The starting design was a nanobody modelled against a bacterial SprT-like family protein. Its CDR1 and CDR2 lay along one target helix, supported by a framework tryptophan, while CDR3 reached the neighbouring loops and a second helix. All structures and binding outcomes described here were computed rather than measured.

Target sequence: MSREDAAARRLYAWEDRVVAPRDTSLVPFAQLQALVDHVWAAEGLRFPPRVRPLPRQARRTVARATRLAIEAPPELPSWVLLHELAHAMTSTAEGESAGHGPAFVGLYLGLLVRHARMPEAELVASLRTAGIDIDLAARPAFLG

Starting nanobody: EVQLVESGGGLVQAGGSLRLSCVASGITISDAILAWYRQPPGNERDWVATIADDKTIYADSVKGRFTVSRDNAKNTLYLQMNSLEPEDTATYYCWDVLRKIWGQGTLVTVSS

This is the structural model for those sequences.
């Protein structure tokens, strides 16, 4: 298993234990672009990714993102949308990605705290206990 | 702490109109993504409408009959309900989508 696969599995296990129980509501697809636009602008960013349907044949994927697009199912938890936004924030239009590395975790943590009102101290402590590195100074990849 | 308080529910005849209010405290309503949900008797909560920034989005069942708006000066979200039908009978809730904060609900009963 690659280092990225291992990092992803640690993060997913942490999310299942810590994030998902705090947000059990589902957001319909019709709302997603408005939510993306709102959060992106609130983070001081322009040119948000476009939301589009996740292909029916997408395996094991709840949702996915590039800098330019977020592909989503007919409904998903709002924390999953924030996860995909953090991917968009740590990706470039040329296809470079931070995967689930420390820059992704740092930006994702910020979104969970600022927009989902999750308790920062608990999130940081649980991430560290899970062996997940955090870059608290991370900035969006496309801001130079 | 953050609170959302709904009001304006009541009994109305089919074809009538009501305006619901949701007063927020502890947050600035213009910075939030807010939604109306409703729970018909004996059923799950259903999404009704969402407002984010200047965008309003409606469930198909209420489109054209319901309008969401807000008054930032009063920190209040509104739901104008027109052409009410008996199937609109429900407890209506104000909801902060990302912060996951519910109001207490206000009952709307539409008689045939």
């Amino acid at each position: 298993m690659s280092r990225e696969d291992a990092a992803a599995r640690r993060l997913y296990a942490w999310e299942d234990r810590v994030v998902a129980p705090r947000d059990t509501s589902l957001v319909p697809f019709a709302q997603l672009q408005a939510l993306v636009d709102h959060v992106w602008a609130a983070e001081g960013l322009r040119f948000p990714p476009r939301v589009r349907p996740l292909p029916r044949q997408a395996r094991r994927t709840v949702a996915r993102a590039t800098r330019l697009a977020i592909e989503a199912p007919p409904e998903l938890p709002s924390w999953v949308l924030l996860h995909e936004l953090a991917h968009a924030m740590t990706s470039t239009a040329e296809g470079e990605s931070a995967g689930h590395g420390p820059a992704f975790v740092g930006l994702y943590l910020g979104l969970l705290v600022r927009h989902a009102r999750m308790p920062e101290a608990e999130l940081v402590a649980s991430l560290r206990t899970a062996g997940i590195d955090i870059d608290l100074a991370a900035r969006p990849a496309f801001l130079g | 702490e953050v609170q959302l308080v709904e009001s304006g529910g009541g009994l109305v005849q089919a074809g009538g109109s009501l305006r619901l209010s949701c007063v927020a405290s502890g947050i600035t309503i213009s910075d939030a993504i807010l939604a109306w949900y409703r729970q018909p008797p004996g059923n799950e909560r259903d999404w009704v409408a969402t407002i984010a920034d200047d965008k309003t989005i409606y469930a198909d069942s209420v489109k054209g009959r319901f309008t969401v708006s807000r008054d930032n000066a009063k920190n209040t979200l509104y739901l104008q309900m027109n052409s009410l039908e008996p199937e609109d009978t429900a407890t209506y809730y104000c909801w902060d989508v990302l912060r996951k904060i519910w109001g207490q609900g206000t009952l709307v009963t539409v008689s045939s």

Residues are numbered sequentially along each chain, not by an antibody scheme, and belong to the binder unless marked as the target's. Asp31, Ile33 and Asp53 gathered around target His38, Thr50 hydrogen-bonded to target Gln31, and Lys55 formed a salt bridge with target Asp37.

Step 1 combined Asp31Arg and Ile33Leu in CDR1 with Val97Ile in CDR3. Asp31 had made a backbone hydrogen bond with target His38, Ile33 had rested on target Leu35 and His38, and Val97 had grazed target Val27, Gln31, Leu35 and Ser78. The variant was predicted to bind more weakly and was dropped. It could not be placed reliably, so its contacts offered no explanation.

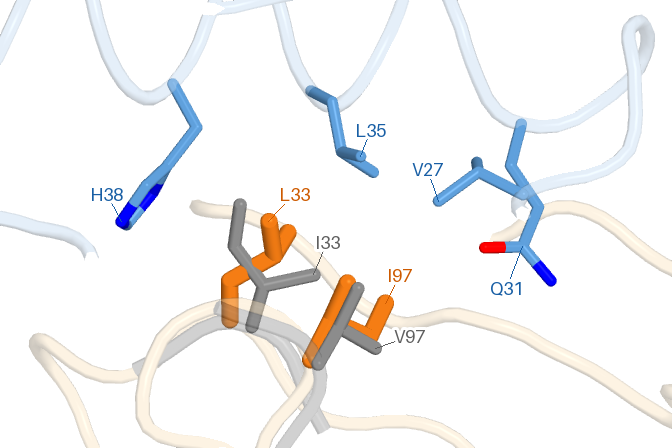
Ile33Leu and Val97Ile beside target Val27, Gln31, Leu35 and His38, with old side chains gray, new ones orange and target residues blue. The close-ups each come from a single predicted structure, whose polar contacts are dashed; the text follows the consensus of the predictions, so the two can differ.

Step 2 introduced Asp31Thr with Trp95Gln, Leu98Val and Lys100Trp. The three CDR3 residues had met target Ser25 (lightly), His115 and Asp23, respectively. These mutations were predicted to impair binding, and the starting design was retained. No dependable pose emerged, but removing a positive charge beside target Asp23 was probably not a full explanation, since two hydrophobic side chains also became smaller.

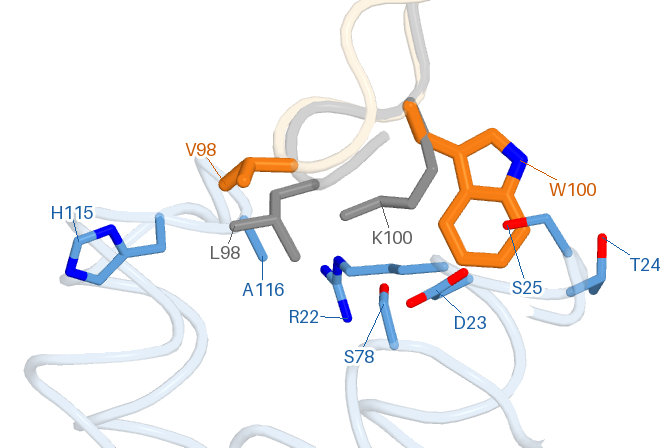
Lys100Trp and Leu98Val, superposed on the earlier pose, near target Asp23, Ser25 and His115.

Step 3 made Ala32Glu, Asp53Arg, Leu98Tyr and Ile101Val. Asp53 in CDR2 had hydrogen-bonded to target His38, which Ala32 brushed, while Leu98 had leaned on target His115 and Ile101 had just reached target Arg117. Weaker binding was predicted, and the set was discarded. Its placement was uncertain, leaving the two charge changes and the bulkier residue 98 as possible causes.

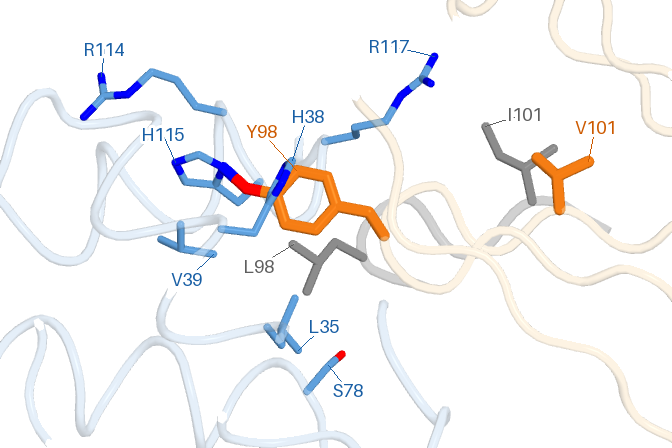
Leu98Tyr and Ile101Val with target Leu35, His38, His115 and Arg117.

Step 4 joined Ile33Leu to Ala52Ser and Ile57Tyr in CDR2. All three old residues had faced the main helix: Ile33 at target Leu35 and His38, Ala52 at target Ala34, and Ile57 at target Ala30. This variant was predicted to bind more tightly and became the best design so far.

In a shifted pose, Leu33 covered target Ala34 as well, Ser52 hydrogen-bonded to target His38, and Tyr57 lay over target Gln33 and Ala34 while hydrogen-bonding to target Asp37. Elsewhere, framework Tyr37 gained a hydrogen bond to target Gln31 and Leu98 reached target Leu35, although Asp53 lost its bond to target His38. The two new hydroxyls plausibly suited the helix's polar side chains, but no mutation was tested alone.

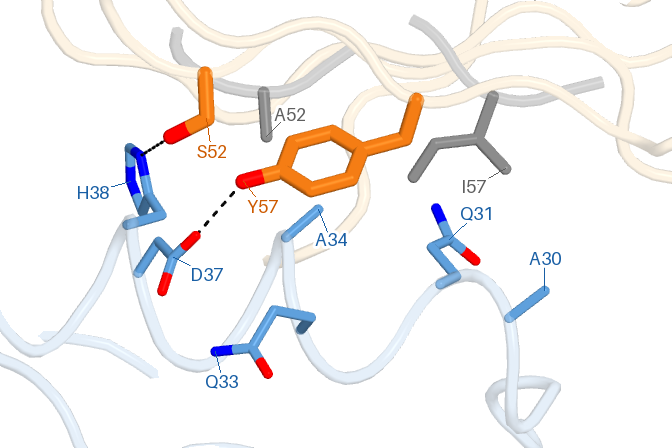
Ile57Tyr and Ala52Ser with target Ala30, Gln33, Ala34, Asp37 and His38.

Step 5 applied Ala32Asn, Tyr57Lys and Val97Arg. Tyr57 had bonded to target Asp37, while Ala32 and Val97 had only skimmed target His38 and Gln31, respectively. The combination was predicted to impair binding severely and was not kept. No reliable pose was found. Lysine could in principle pair with aspartate, but it may have been a poor substitute for a flat ring against the helix.

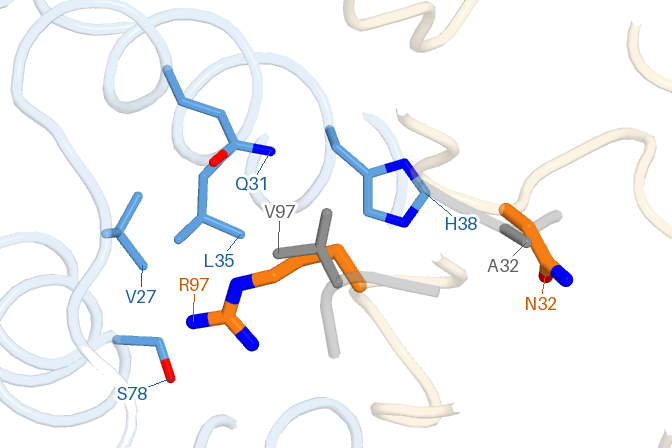
Val97Arg and Ala32Asn, superposed on the earlier pose, near target Val27, Gln31 and His38.

Step 6 comprised Asp31His, Leu33Met and Lys55Arg. Asp31 had sat at the edge of target His38, Leu33 against target Ala34, Leu35 and His38, and Lys55 in the salt bridge to target Asp37. Predicted to bind much more weakly, the variant was set aside. Its geometry was unresolved, though side-chain shape may have mattered even where hydrophobicity and charge were preserved.

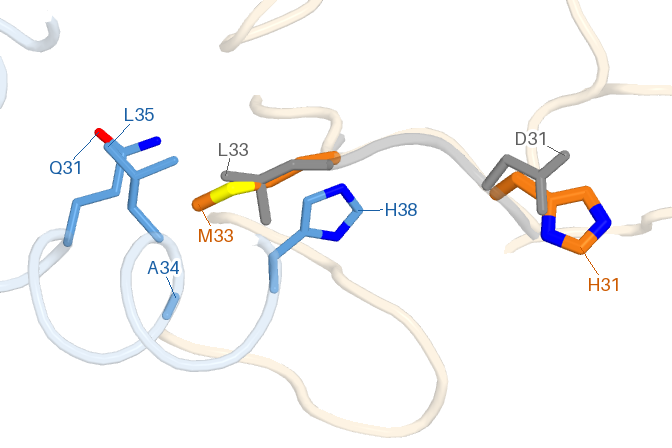
Leu33Met and Asp31His with target Ala34, Leu35 and His38.

Step 7 tested Asp31Ser, Tyr57Asn and Arg99Val. Asp31 had bordered target His38, Tyr57 had covered target Gln33 and Ala34, and Arg99 had lain against the like-charged target Arg117. Much weaker binding was predicted, so the step 4 design stood. There was no trustworthy pose, but any relief of repulsion may have been outweighed by the surface lost with smaller side chains.

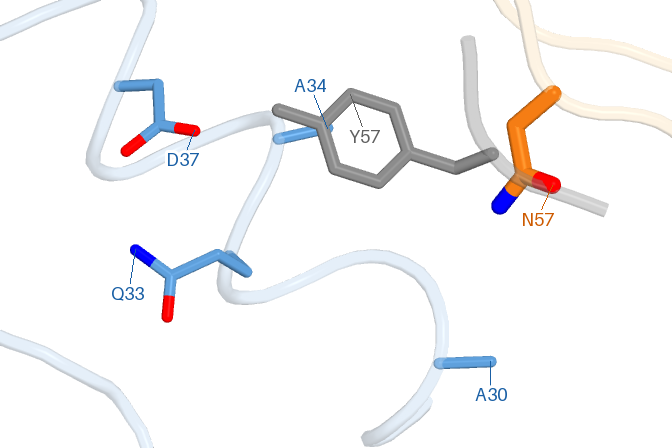
Tyr57Asn with target Ala30, Gln33, Ala34 and Asp37.

Step 8 brought together Asp31Val, Leu33Ile, Ala35Leu and Arg99Asn. Asp31 and Leu33 had adjoined target His38, Ala35 had lightly met target Gln31, and Arg99 had contacted target Arg117. The mutations were predicted to impair binding greatly and were dropped. The complex was poorly defined. Since the starting design had accommodated Ile33, crowding by the larger residue 35 was one alternative explanation.

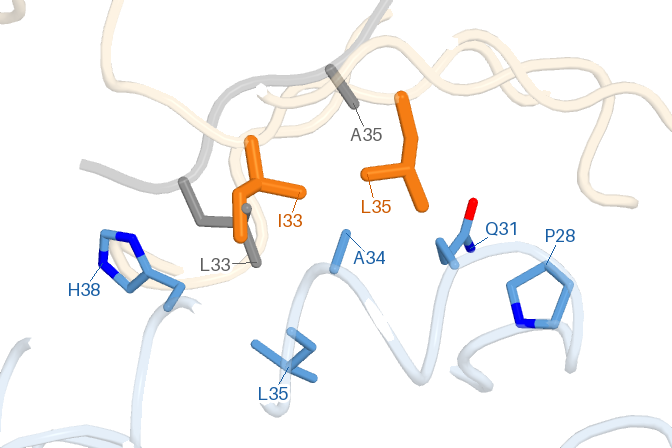
Leu33Ile and Ala35Leu with target Gln31, Ala34, Leu35 and His38.

Step 9 made Ala35Ile, Leu98Ala, Arg99Trp and Lys100Arg. Ala35 and Arg99 had neighboured target Gln31 and Arg117, respectively, and Leu98 had spanned target Leu35 and His115. Lys100 had formed a salt bridge with target Asp23 and hydrogen bonds with target Ser25 and Ser78. The variant was predicted to bind far more weakly and was rejected. No clear binding mode resulted, though trimming Leu98 probably sacrificed hydrophobic contact.

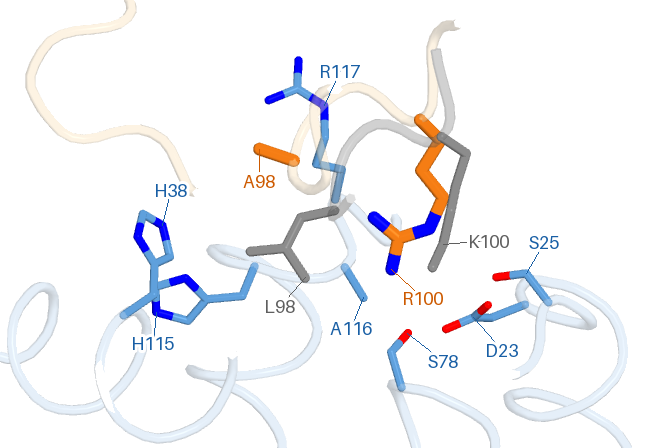
Lys100Arg and Leu98Ala, superposed on the earlier pose, near target Asp23, Ser25, Ser78 and His115.

Step 10 combined Leu33Val, Ser52Pro and Leu98Tyr. Both leucines had touched target Leu35, and Ser52 had hydrogen-bonded to target His38. A large loss of binding was predicted, and nothing was carried forward. The new contacts could not be assigned, but proline lacks serine's hydroxyl and may also have distorted CDR2.

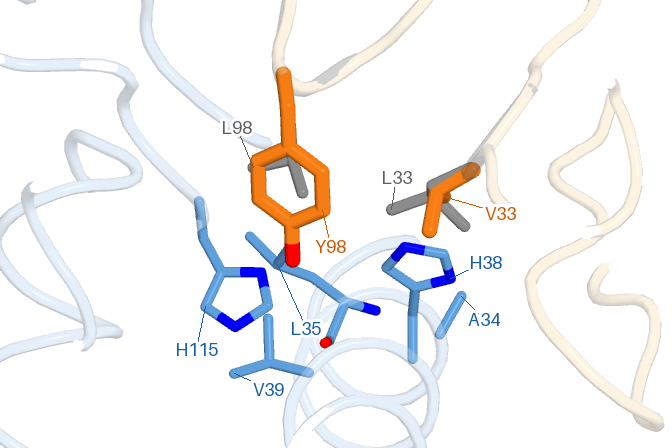
Leu98Tyr and Leu33Val, superposed on the earlier pose, near target Ala34, Leu35, His38 and His115.

Step 11 introduced Thr50Phe, Ser52Asn and Leu98Tyr. Thr50 and Ser52 had hydrogen-bonded to target Gln31 and His38, respectively, and Leu98 had rested on target Leu35 and His115. This set was predicted to impair binding strongly and was discarded. The pose was uncertain, but phenylalanine cannot reproduce threonine's hydrogen bond and may have been too large so close to the helix.

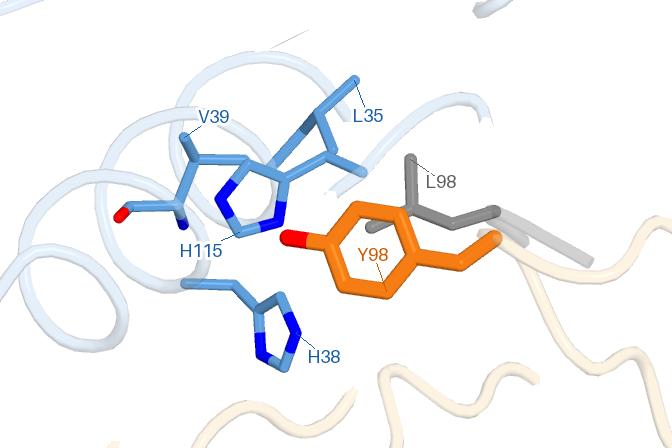
Leu98Tyr, superposed on the earlier pose, near target Leu35, His38, Val39 and His115.

Step 12 applied Ala35Thr, Ser52Arg, Tyr57Ser and Leu98Phe, replacing residues that had met target Gln31, His38, Asp37 and Leu35, respectively. The variant was predicted to bind much more weakly, leaving the step 4 design as the best design so far. It had no dependable placement. Enlarging residues 52 and 98 while shrinking residue 57 may have spoiled the fit along the helix.

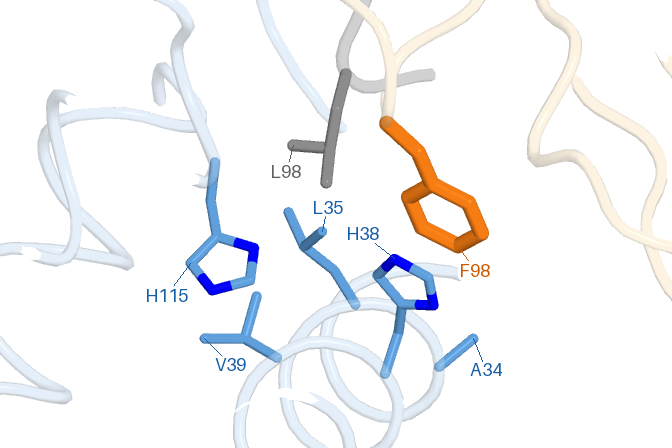
Leu98Phe with target Leu35, His38, Val39 and His115.

Step 13 comprised Ala32Ser, Asp53Ser, Val97Ile and Lys100Tyr. The first three residues had made only glancing contact with target His38, Ala41 and Gln31, respectively, whereas Lys100 had held polar links to target Asp23, Ser25 and Ser78. The variant was predicted to bind far more tightly and became the best design so far.

Ile97 now pressed against target Val27 and Gln31. Tyr100 lay along target Ser25 and Leu26, hydrogen-bonding to the latter's backbone, and Trp95 gained contact with target Pro28. Both serines merely brushed target His38, and contacts from Trp47, Thr50 and Tyr57 to target Ala30, Ala34 and Gln33, respectively, were lost. A closer fit to the target loop probably outweighed these losses and that of the lysine's salt bridge, although individual contributions were not separated.

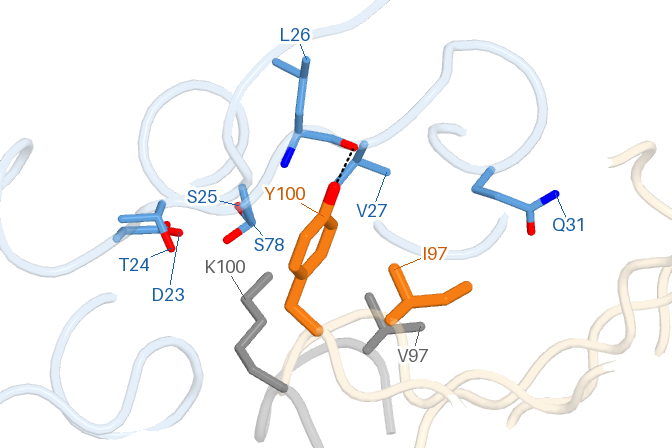
Lys100Tyr and Val97Ile with target Asp23, Ser25, Leu26, Val27 and Gln31.

Step 14 tested Tyr57Leu, Leu98Tyr, Arg99Tyr and Tyr100Phe. Tyr57 had hydrogen-bonded to target Asp37 and Tyr100 to the backbone of target Leu26, while Leu98 and Arg99 had touched target Leu35 and Arg117, respectively. The mutations were predicted to impair binding severely and were not kept.

The nanobody adopted a different pose. Leu57 scarcely reached target Gln31, Tyr98 met target Leu35 and His38, Tyr99 made a backbone hydrogen bond with target Arg117, and Phe100 sat among target Leu35, Ser78, Leu82 and Ala116. Losing the hydroxyls at 57 and 100 may have released the earlier pose, and the new hydrophobic contacts apparently did not compensate.

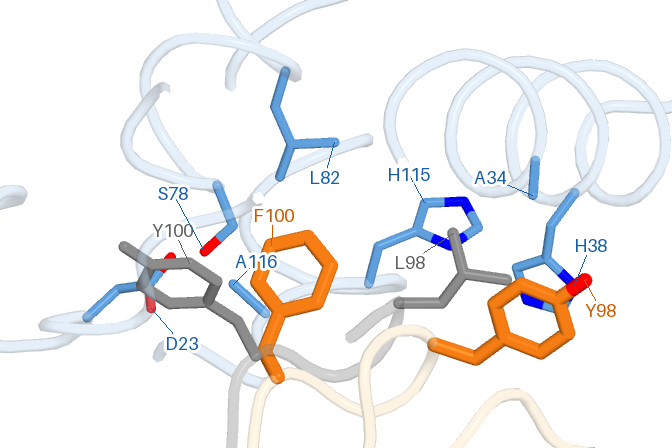
Tyr100Phe and Leu98Tyr, with the old binder superposed on the new pose, near target His38, Ser78, Leu82 and Ala116.

Step 15 combined Tyr57Leu with the reversions Ser32Ala and Tyr100Lys. Tyr57 had engaged target Ala34 and Asp37, Ser32 had grazed target His38, and Tyr100 had lined target Ser25 and Leu26. Far weaker binding was predicted, and the variant was dropped. No reliable pose remained, plausibly because an aromatic anchor had been removed from both the helix and the loop.

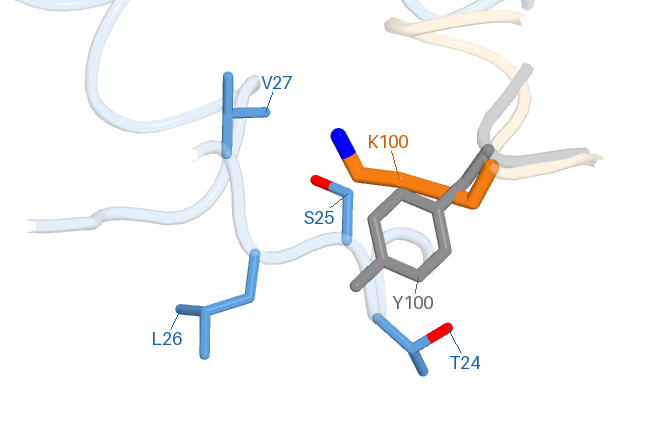
Tyr100Lys, superposed on the earlier pose, near target Thr24, Ser25, Leu26 and Val27.

Step 16 made Ser32Asn, Leu33Tyr, Ile97Val and Leu98His. Ser32 had bordered target His38, both leucines had contacted target Leu35, and Ile97 had covered target Val27 and Gln31. The variant was predicted to bind much more weakly and was set aside. Its contacts were indeterminate, but more polar rings and a shorter residue 97 may have matched this aliphatic patch poorly.

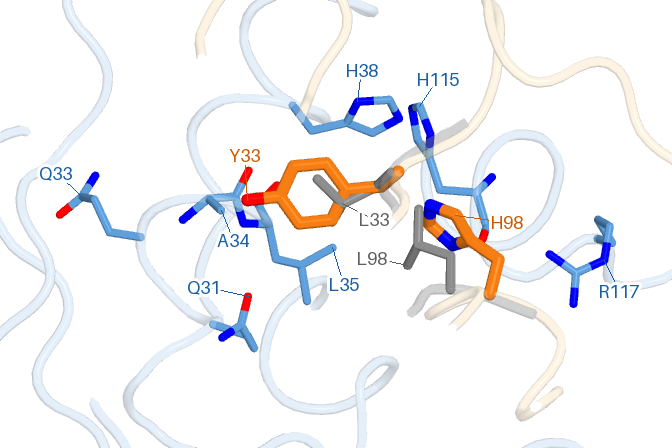
Leu33Tyr and Leu98His, superposed on the earlier pose, near target Ala34, Leu35, His38 and His115.

Step 17 introduced Asp31Glu, Thr50Asp, Tyr57Leu and Leu98Met. Asp31 had skimmed target His38, Thr50 and Tyr57 had hydrogen-bonded to target Gln31 and Asp37, respectively, and Leu98 had leaned on target Leu35. These mutations were predicted to impair binding greatly and were rejected. The variant could not be positioned with confidence, though burying a charge at 50 and losing Tyr57 were both plausible costs.

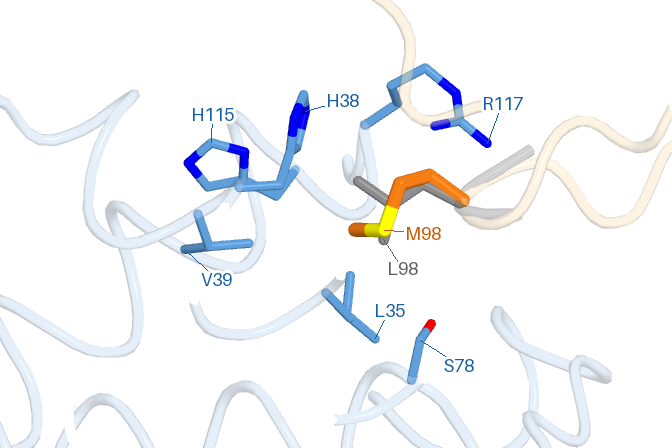
Leu98Met, superposed on the earlier pose, near target Leu35, His38, Val39 and His115.

The best design overall came from step 13 and was predicted to bind far more tightly than the start, with a confidently modelled interface. It carried Ala32Ser, Ile33Leu, Ala52Ser, Asp53Ser, Ile57Tyr, Val97Ile and Lys100Tyr.

Final nanobody: EVQLVESGGGLVQAGGSLRLSCVASGITISDSLLAWYRQPPGNERDWVATISSDKTYYADSVKGRFTVSRDNAKNTLYLQMNSLEPEDTATYYCWDILRYIWGQGTLVTVSS

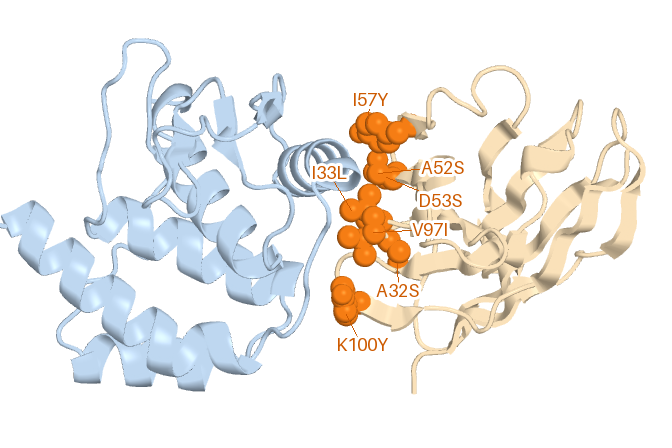
The whole final complex, with the target pale blue, the binder pale orange and side chains that differ from the start as orange spheres.

The predictions favored a binder that held both the target helix from Ala30 to His38 and the loop preceding it. At the centre, they favored medium-sized aliphatic side chains: Leu33 and Leu98 on target Leu35, and Ile97 on target Val27. Around these, they favored hydroxyl-bearing residues, with Tyr37 and Thr50 at target Gln31 and a small Ser52 against target His38. Tyrosines supplied both a flat surface and a hydrogen bond, Tyr57 joining Lys55 at target Asp37 and Tyr100 reaching the backbone of target Leu26. Trp47 and Trp95 added contact with target Gln31 and Pro28, respectively.

The predictions disfavored every variant that replaced Tyr57, Tyr100, Thr50 or Leu98, enlarged Ala35, or put proline, asparagine or arginine at 52. Replacing Arg99 never accompanied a predicted gain, despite the like charge on target Arg117. Because mutations always came in groups, these are changes to treat with caution, and none was shown to be harmful alone.